# Reshaping a minibinder against a bacterial DUF2203 protein

We begin with a 66-residue, three-helix minibinder, modelled against a bacterial DUF2203 domain-containing protein.

The target: MPIEHPAPRIFTLDEALSVFPRVTALTDHAVSAAAVVEAQLVAVKESAERRKELEAEYADVVRGWAQDVMRLGCEVKGLWLVDFDNGEGYYCWRYPEERLEYFHDYASGFTGRTKIA

The starting binder: SYTLSEMERIVVSGVIFYRIAKKMKDSKDIKDRAERELAKILLKNIEAELEKNPEMKKMFEERLKQ

This is the structural model for those sequences.
């Protein structure tokens, strides 16, 4: 499957909250799979072939996660950072945050986010 | 702040996406371009973390040579 993604959708807060449990479930699974490969990559020292194989596995895990999240209409902005476009900015979540409770406008980015009142 | 193991994991992922972005720079295959664009998005956030943490940046540079 090509790594093309559907156009991002515009979410109300209620819509983002309804989709959010699916985003956390997909992300939990991907984080777990990536952690196994990461541990092996940290340990590999003597085989460029083995390292390349592990790097491909890691990239596949991340790509699959990004595709799944983008199919829900979200945008991927980093590992493991997911934005929900609301027409004025983004409801913003990064694993392992338990709730979807941050927002930033289009210009501010992740570091400028604030809690939703 | 990051533990040593957290820094190692960030560095490993950064190196992976750096290599993907570099390998596919001149590819005209649409699948390669999509993969390169994802790698660039992910790398940008990692590079921001590296600029905040000189020890992690040194780890990244060392691992990239391997």
């Amino acid at each position: 499957m090509p790594i093309e993604h559907p156009a991002p959708r515009i979410f109300t807060l209620d819509e983002a909250l309804s989709v959010f449990p699916r985003v956390t479930a997909l992300t939990d699974h991907a984080v777990s799979a990536a952690a196994v490969v990461e541990a092996q990559l940290v340990a590999v020292k003597e085989s460029a072939e083995r390292r390349k194989e592990l790097e491909a596995e890691y990239a596949d895990v991340v790509r699959g996660w990004a595709q799944d999240v983008m199919r829900l209409g979200c945008e991927v902005k980093g590992l493991w950072l997911v934005d929900f476009d609301n027409g004025e900015g983004y409801y913003c979540w990064r694993y392992p945050e338990e709730r979807l409770e941050y927002f930033h406008d289009y210009a501010s980015g992740f570091t400028g986010r604030t809690k939703i009142a | 702040s990051y533990t040593l193991s957290e820094m190692e994991r960030i560095v490993v992922s950064g190196v992976i996406f750096y290599r993907i972005a570099k390998k596919m720079k001149d590819s005209k295959d649409i699948k390669d371009r999509a993969e390169r664009e994802l790698a660039k998005i992910l790398l940008k956030n990692i590079e921001a973390e590296l600029e905040k943490n000189p020890e992690m940046k040194k780890m990244f540079e060392e691992r990239l040579k391997q």

The binder's first helix lay along the target's E38, L41, V42, E55, Y58 and V62. Its second reached the target's R63, A66 and the stretch from K77 to L79, while its C-terminal end hydrogen-bonded to the target's L41 and R51.

Every structure and every effect on binding you will hear about was computed, not measured. Each variant carried substitutions in the binder and was compared with the parent, the best design up to that point.

## A21L

Let's start in the first helix with A21L, where the alanine had no steady contact with the target. The predicted hold became looser. Leucine made no lasting contact either, but the binder shifted, losing its packing against the target's E38, L41 and V42 despite new hydrogen bonds to E38 and R94. The extra bulk may have disturbed the binder's own helix packing.

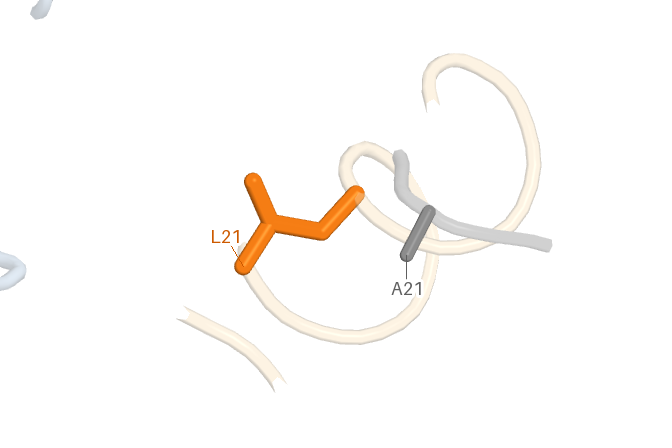
A21L, with the old binder laid onto the new pose and no target residue near enough to draw; close-ups show old side chains in gray, new ones in orange and target residues in blue. The close-ups each come from a single predicted structure, whose polar contacts are dashed; the text goes by what most predictions agree on, which may be fewer bonds.

## S13A

S13A changed a first-helix serine resting against the target's Y58. It was predicted to favor binding, and the variant became the parent. Alanine kept that contact, while the binder's F17 reached the target's A59 and its E49 paired with the target's R94. The binder's E8 and N45 lost contacts. Alanine probably suited this spot because it favors helices and has no hydroxyl to bury.

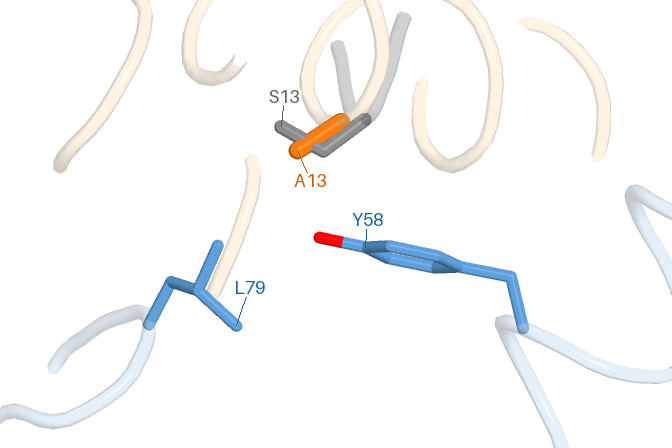
S13A beside the target's Y58 and L79.

## V12A

Next door, V12A replaced a valine that only grazed the target's E38 and L41. The modelled association weakened sharply, and the complex could no longer be placed with confidence. That left no contacts to interpret, though light as its touch was, valine may have filled space that alanine could not.

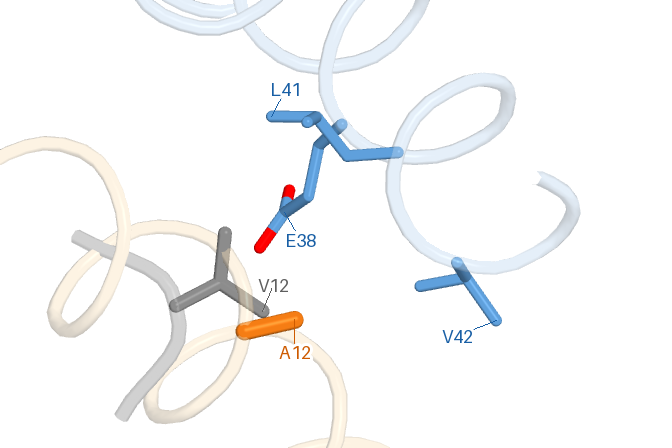
V12A, laid onto the earlier design's pose, with the target's E38, L41 and V42.

## I30P

I30P fell in the second helix, at an isoleucine without a stable target contact. With it in the sequence, expected affinity was much lower. Proline stayed off the target too, yet the pose moved, pulling the binder's F17 from the target's Y58 and A59 toward L79. Proline restricts the backbone and lacks an amide hydrogen, so it may have distorted the helix.

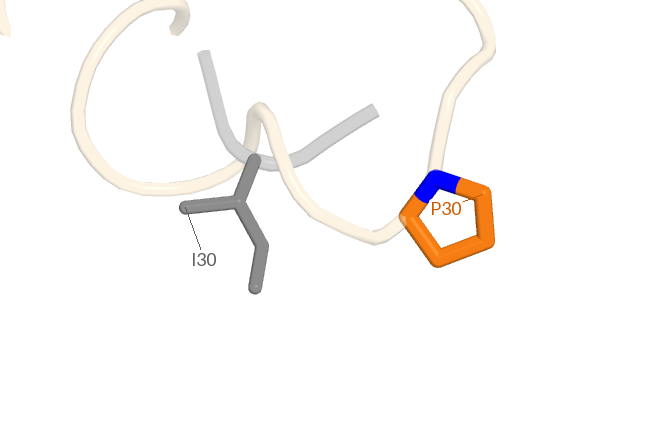
I30P, with the old binder laid onto the new pose and no target residue within drawing range.

## F17L and E37Q

This variant combined F17L and E37Q. The first-helix phenylalanine had nestled against the target's Y58, A59 and V62; the second-helix glutamate had no regular partner. Together, the models suggested, they made a poorer binder. L17 merely brushed the target's L79 and Q37 stayed unengaged, although the binder's L42 and N45 gained hydrogen bonds to L79's backbone. Losing the aromatic ring is the likelier cause, but neither substitution was tested alone.

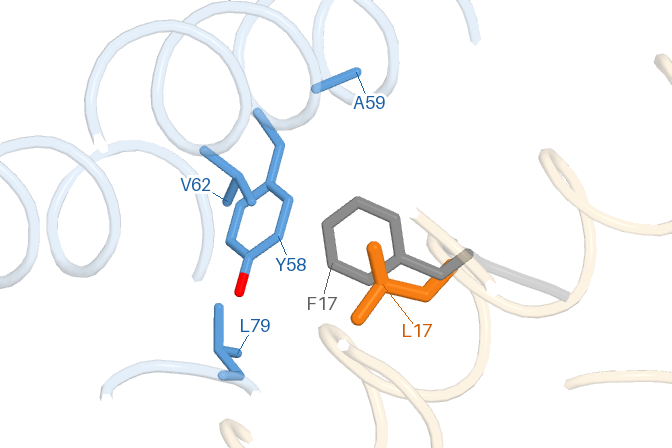
F17L with the target's Y58, A59, V62 and L79.

## E8Q and E37K

E8Q and E37K replaced glutamates in the first and second helices, neither in steady contact with the target in this parent. Computed affinity improved, and both were carried forward. Q8 lightly touched the target's E38, while K37 found no partner. Making the binder less negative might have eased repulsion from the target's acidic residues, but this comparison cannot divide the credit.

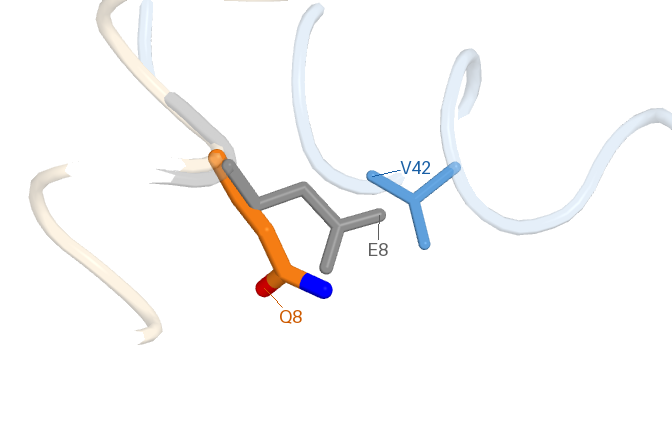
E8Q near the target's V42.

## V12I

Back at position 12, V12I changed a valine that by now sat against the target's E38 and L41. The predicted hold became tighter, giving us a new parent. Isoleucine leaned on L41, and the binder's Q66 regained a backbone hydrogen bond to the target's R51. Set beside the alanine result, this suggests a site that rewards hydrophobic volume.

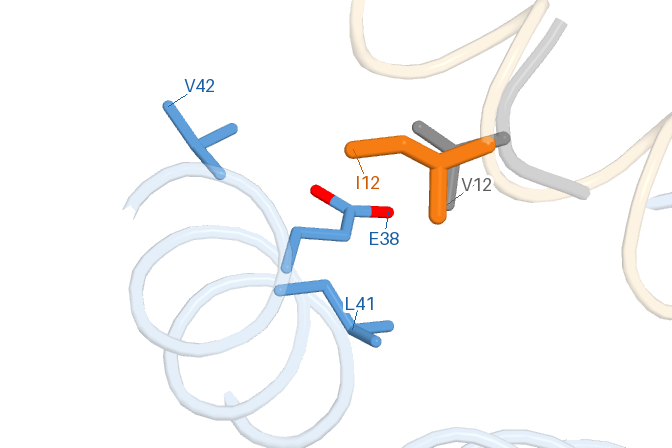
V12I with the target's E38, L41 and V42.

## I41W

I41W enlarged a second-helix isoleucine lying against the target's K77. In the model, it strongly disfavored binding. Tryptophan reached both V76 and K77 on the target, but the binder's I12 lost the target's L41, and its L42 lost L79. The big ring probably propped the surfaces apart: notice that a residue can gain contact while the interface suffers.

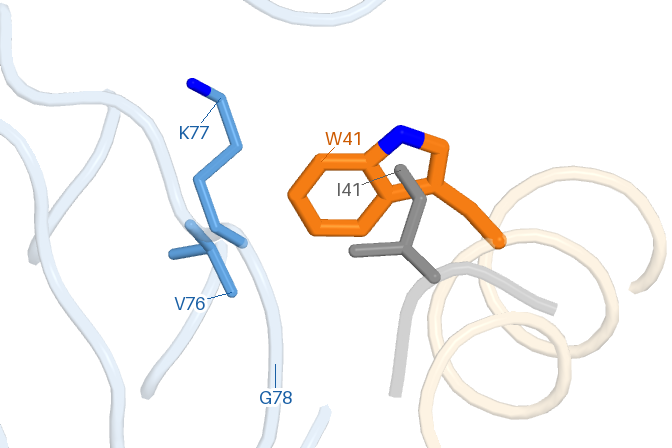
I41W with the target's V76, K77 and G78.

## A13Y

A13Y replaced the first-helix alanine next to the target's Y58. Relative to the parent, it weakened the predicted association. Tyrosine touched the target's Y58 and L79, and the binder's R9 formed a salt bridge with the target's E38. Those gains do not explain the result; perhaps the ring crowded a spot better suited to a methyl group.

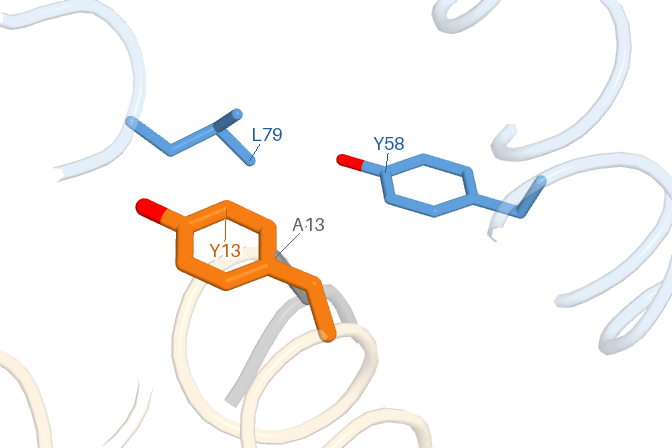
A13Y with the target's Y58 and L79.

## A13N and L42I

A13N changed that same alanine beside the target's Y58, and L42I changed a second-helix leucine settled against the target's V62, G78 and L79. With both present, expected affinity was far lower, and no reliable arrangement of the complex emerged. Asparagine may have been awkward to bury, or isoleucine's branch near the backbone may have fitted badly. We cannot separate the two.

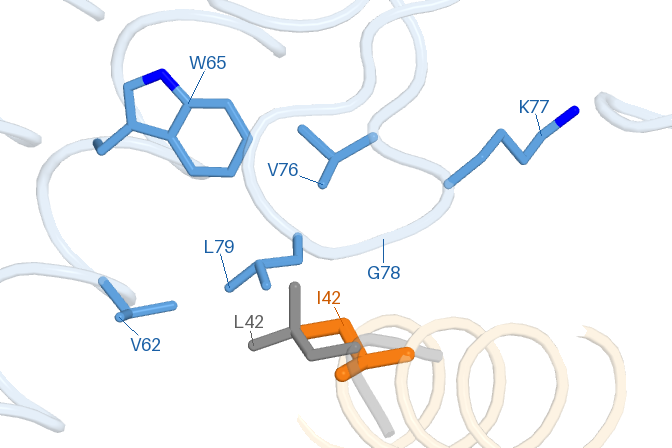
L42I with the target's V62, W65, V76, K77, G78 and L79.

## I16V

I16V trimmed a first-helix isoleucine that met the target's E55 and Y58. By the prediction, this variant bound about as well as the parent, which we kept. Valine preserved both contacts, and the binder's I12 also reached the target's E38. The missing carbon apparently contributed little.

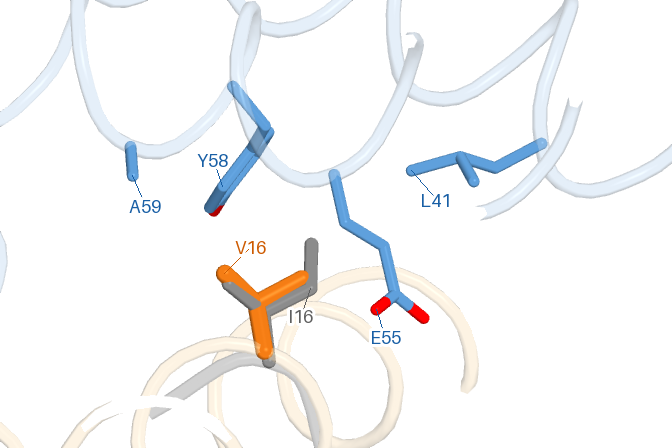
I16V with the target's L41, E55, Y58 and A59.

## V15L

V15L lengthened a first-helix valine that just skimmed the target's E55. Computed affinity worsened. Leucine held no steady contact, the binder's I12 left the target's L41, and its Q66 lost the hydrogen bond to the target's R51. The different shape may have nudged neighboring parts of the binder out of place.

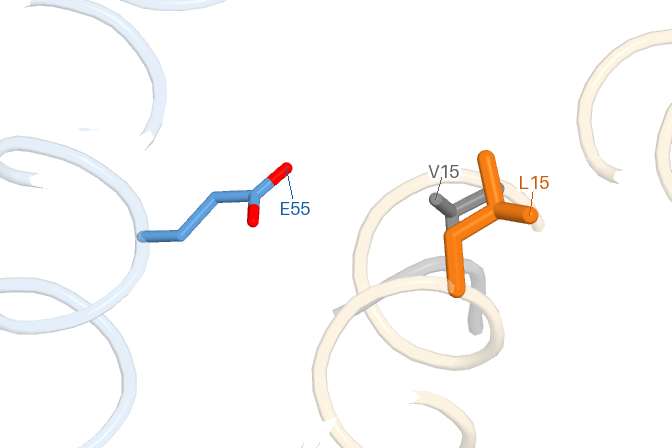
V15L near the target's E55.

## N45Q

N45Q extended a second-helix asparagine that touched the target's G78 and hydrogen-bonded to the backbone of L79. The predicted hold was neither appreciably tighter nor looser, so the parent stayed. Glutamine remained against G78 but gave up the hydrogen bond, which suggests that bond was worth little here.

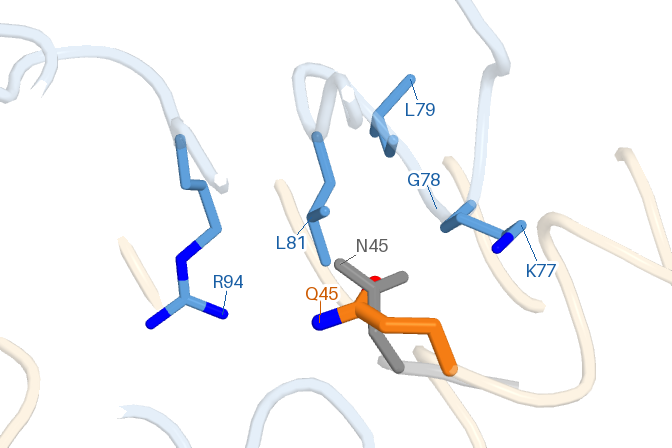
N45Q with the target's K77, G78, L79, L81 and R94.

## R63V

In the third helix, R63V replaced the binder's arginine that hydrogen-bonded to the backbone of the target's L41. It was predicted to disfavor binding. Valine made no lasting contact, and the binder's I12 also slipped from L41. The binder's R19 moved away from the target's like-charged R51, evidently without making up the loss. The long arginine probably helped tether this edge of the interface.

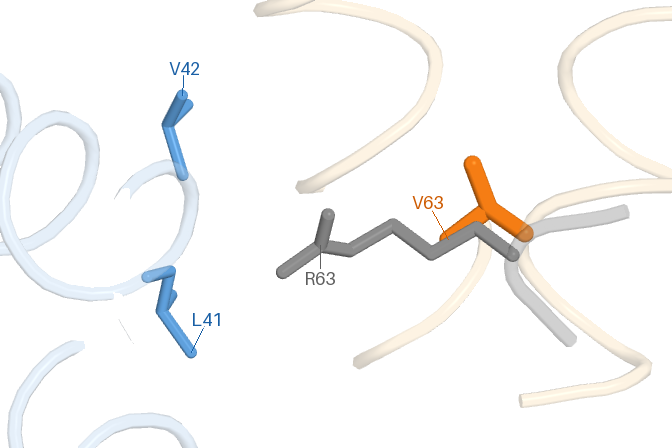
The binder's R63V with the target's L41 and V42.

## E49P

E49P replaced a second-helix glutamate that formed a salt bridge with the target's R94. The modelled association was essentially unaltered, and we kept the parent. The bridge vanished and the binder's L42 lost the target's G78, while its I41 and N45 picked up the target's V76 and L81, respectively. Either the bridge mattered little or the new packing offset it.

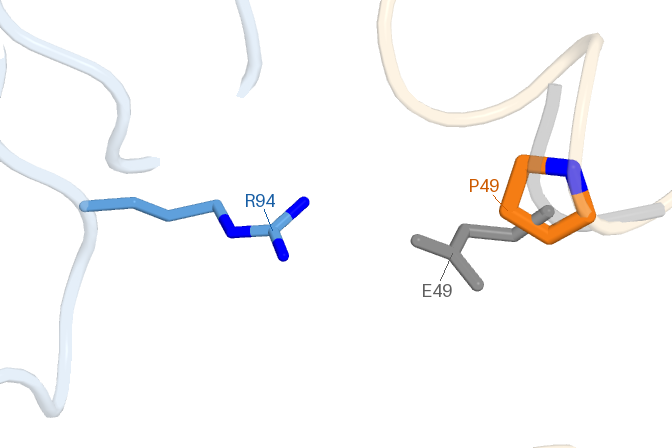
E49P near the target's R94.

## Q8E

Q8E restored the original first-helix glutamate, replacing a glutamine that now had no consistent target contact. Expected affinity was much lower. Glutamate found no partner either, but the pose shifted: the binder's R9 left the target's E38, and its F17 moved from the target's Y58 and A59 to G78. Repulsion from E38 is a possible cause. Earlier parents managed with E8, however, so the penalty seems to depend on the surrounding sequence.

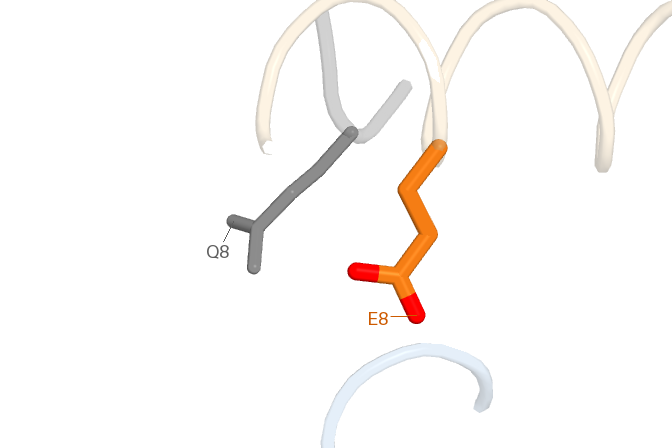
Q8E, with the old binder laid onto the new pose and no target residue close enough to show.

## What this target wants

The best design overall carried E8Q, V12I, S13A and E37K. It was predicted to bind far better than the starting design, with a confidently modelled interface.

Its sequence: SYTLSEMQRIVIAGVIFYRIAKKMKDSKDIKDRAERKLAKILLKNIEAELEKNPEMKKMFEERLKQ

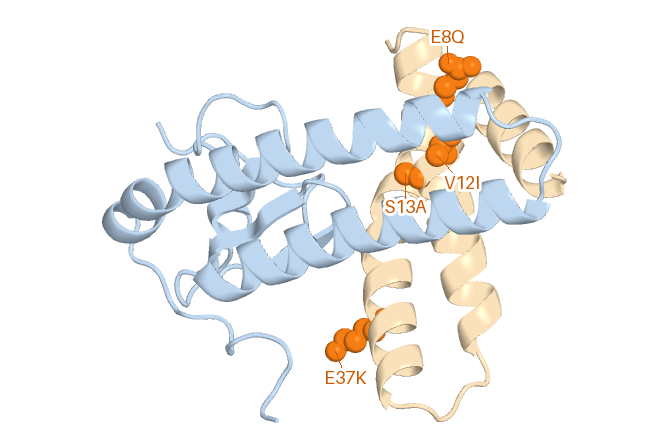
The whole final complex, with the target in pale blue, the binder in pale orange and the side chains that differ from the start as orange spheres.

So what should you take away? The predictions favor a closely fitted hydrophobic face on the binder's first helix: isoleucine at 12 against the target's L41, a small alanine at 13 against Y58, isoleucine or valine at 16, and probably an aromatic ring at 17 across Y58, A59 and V62. On the second helix, they favor isoleucine over tryptophan at 41, beside the target's K77. The binder's L42 sat against the target's V62, G78 and L79, though it was never varied alone.

Around that core, the models favor neutral glutamine at binder position 8 and an arginine at 63 that reaches the target's backbone. The polar contacts from binder positions 45 and 49 looked dispensable, while lysine at 37 was never isolated. The predictions argue against shrinking position 12, adding bulk at 13, 15, 21 or 41, and placing proline at 30. Even residues that stayed off the target could change how the whole binder sat.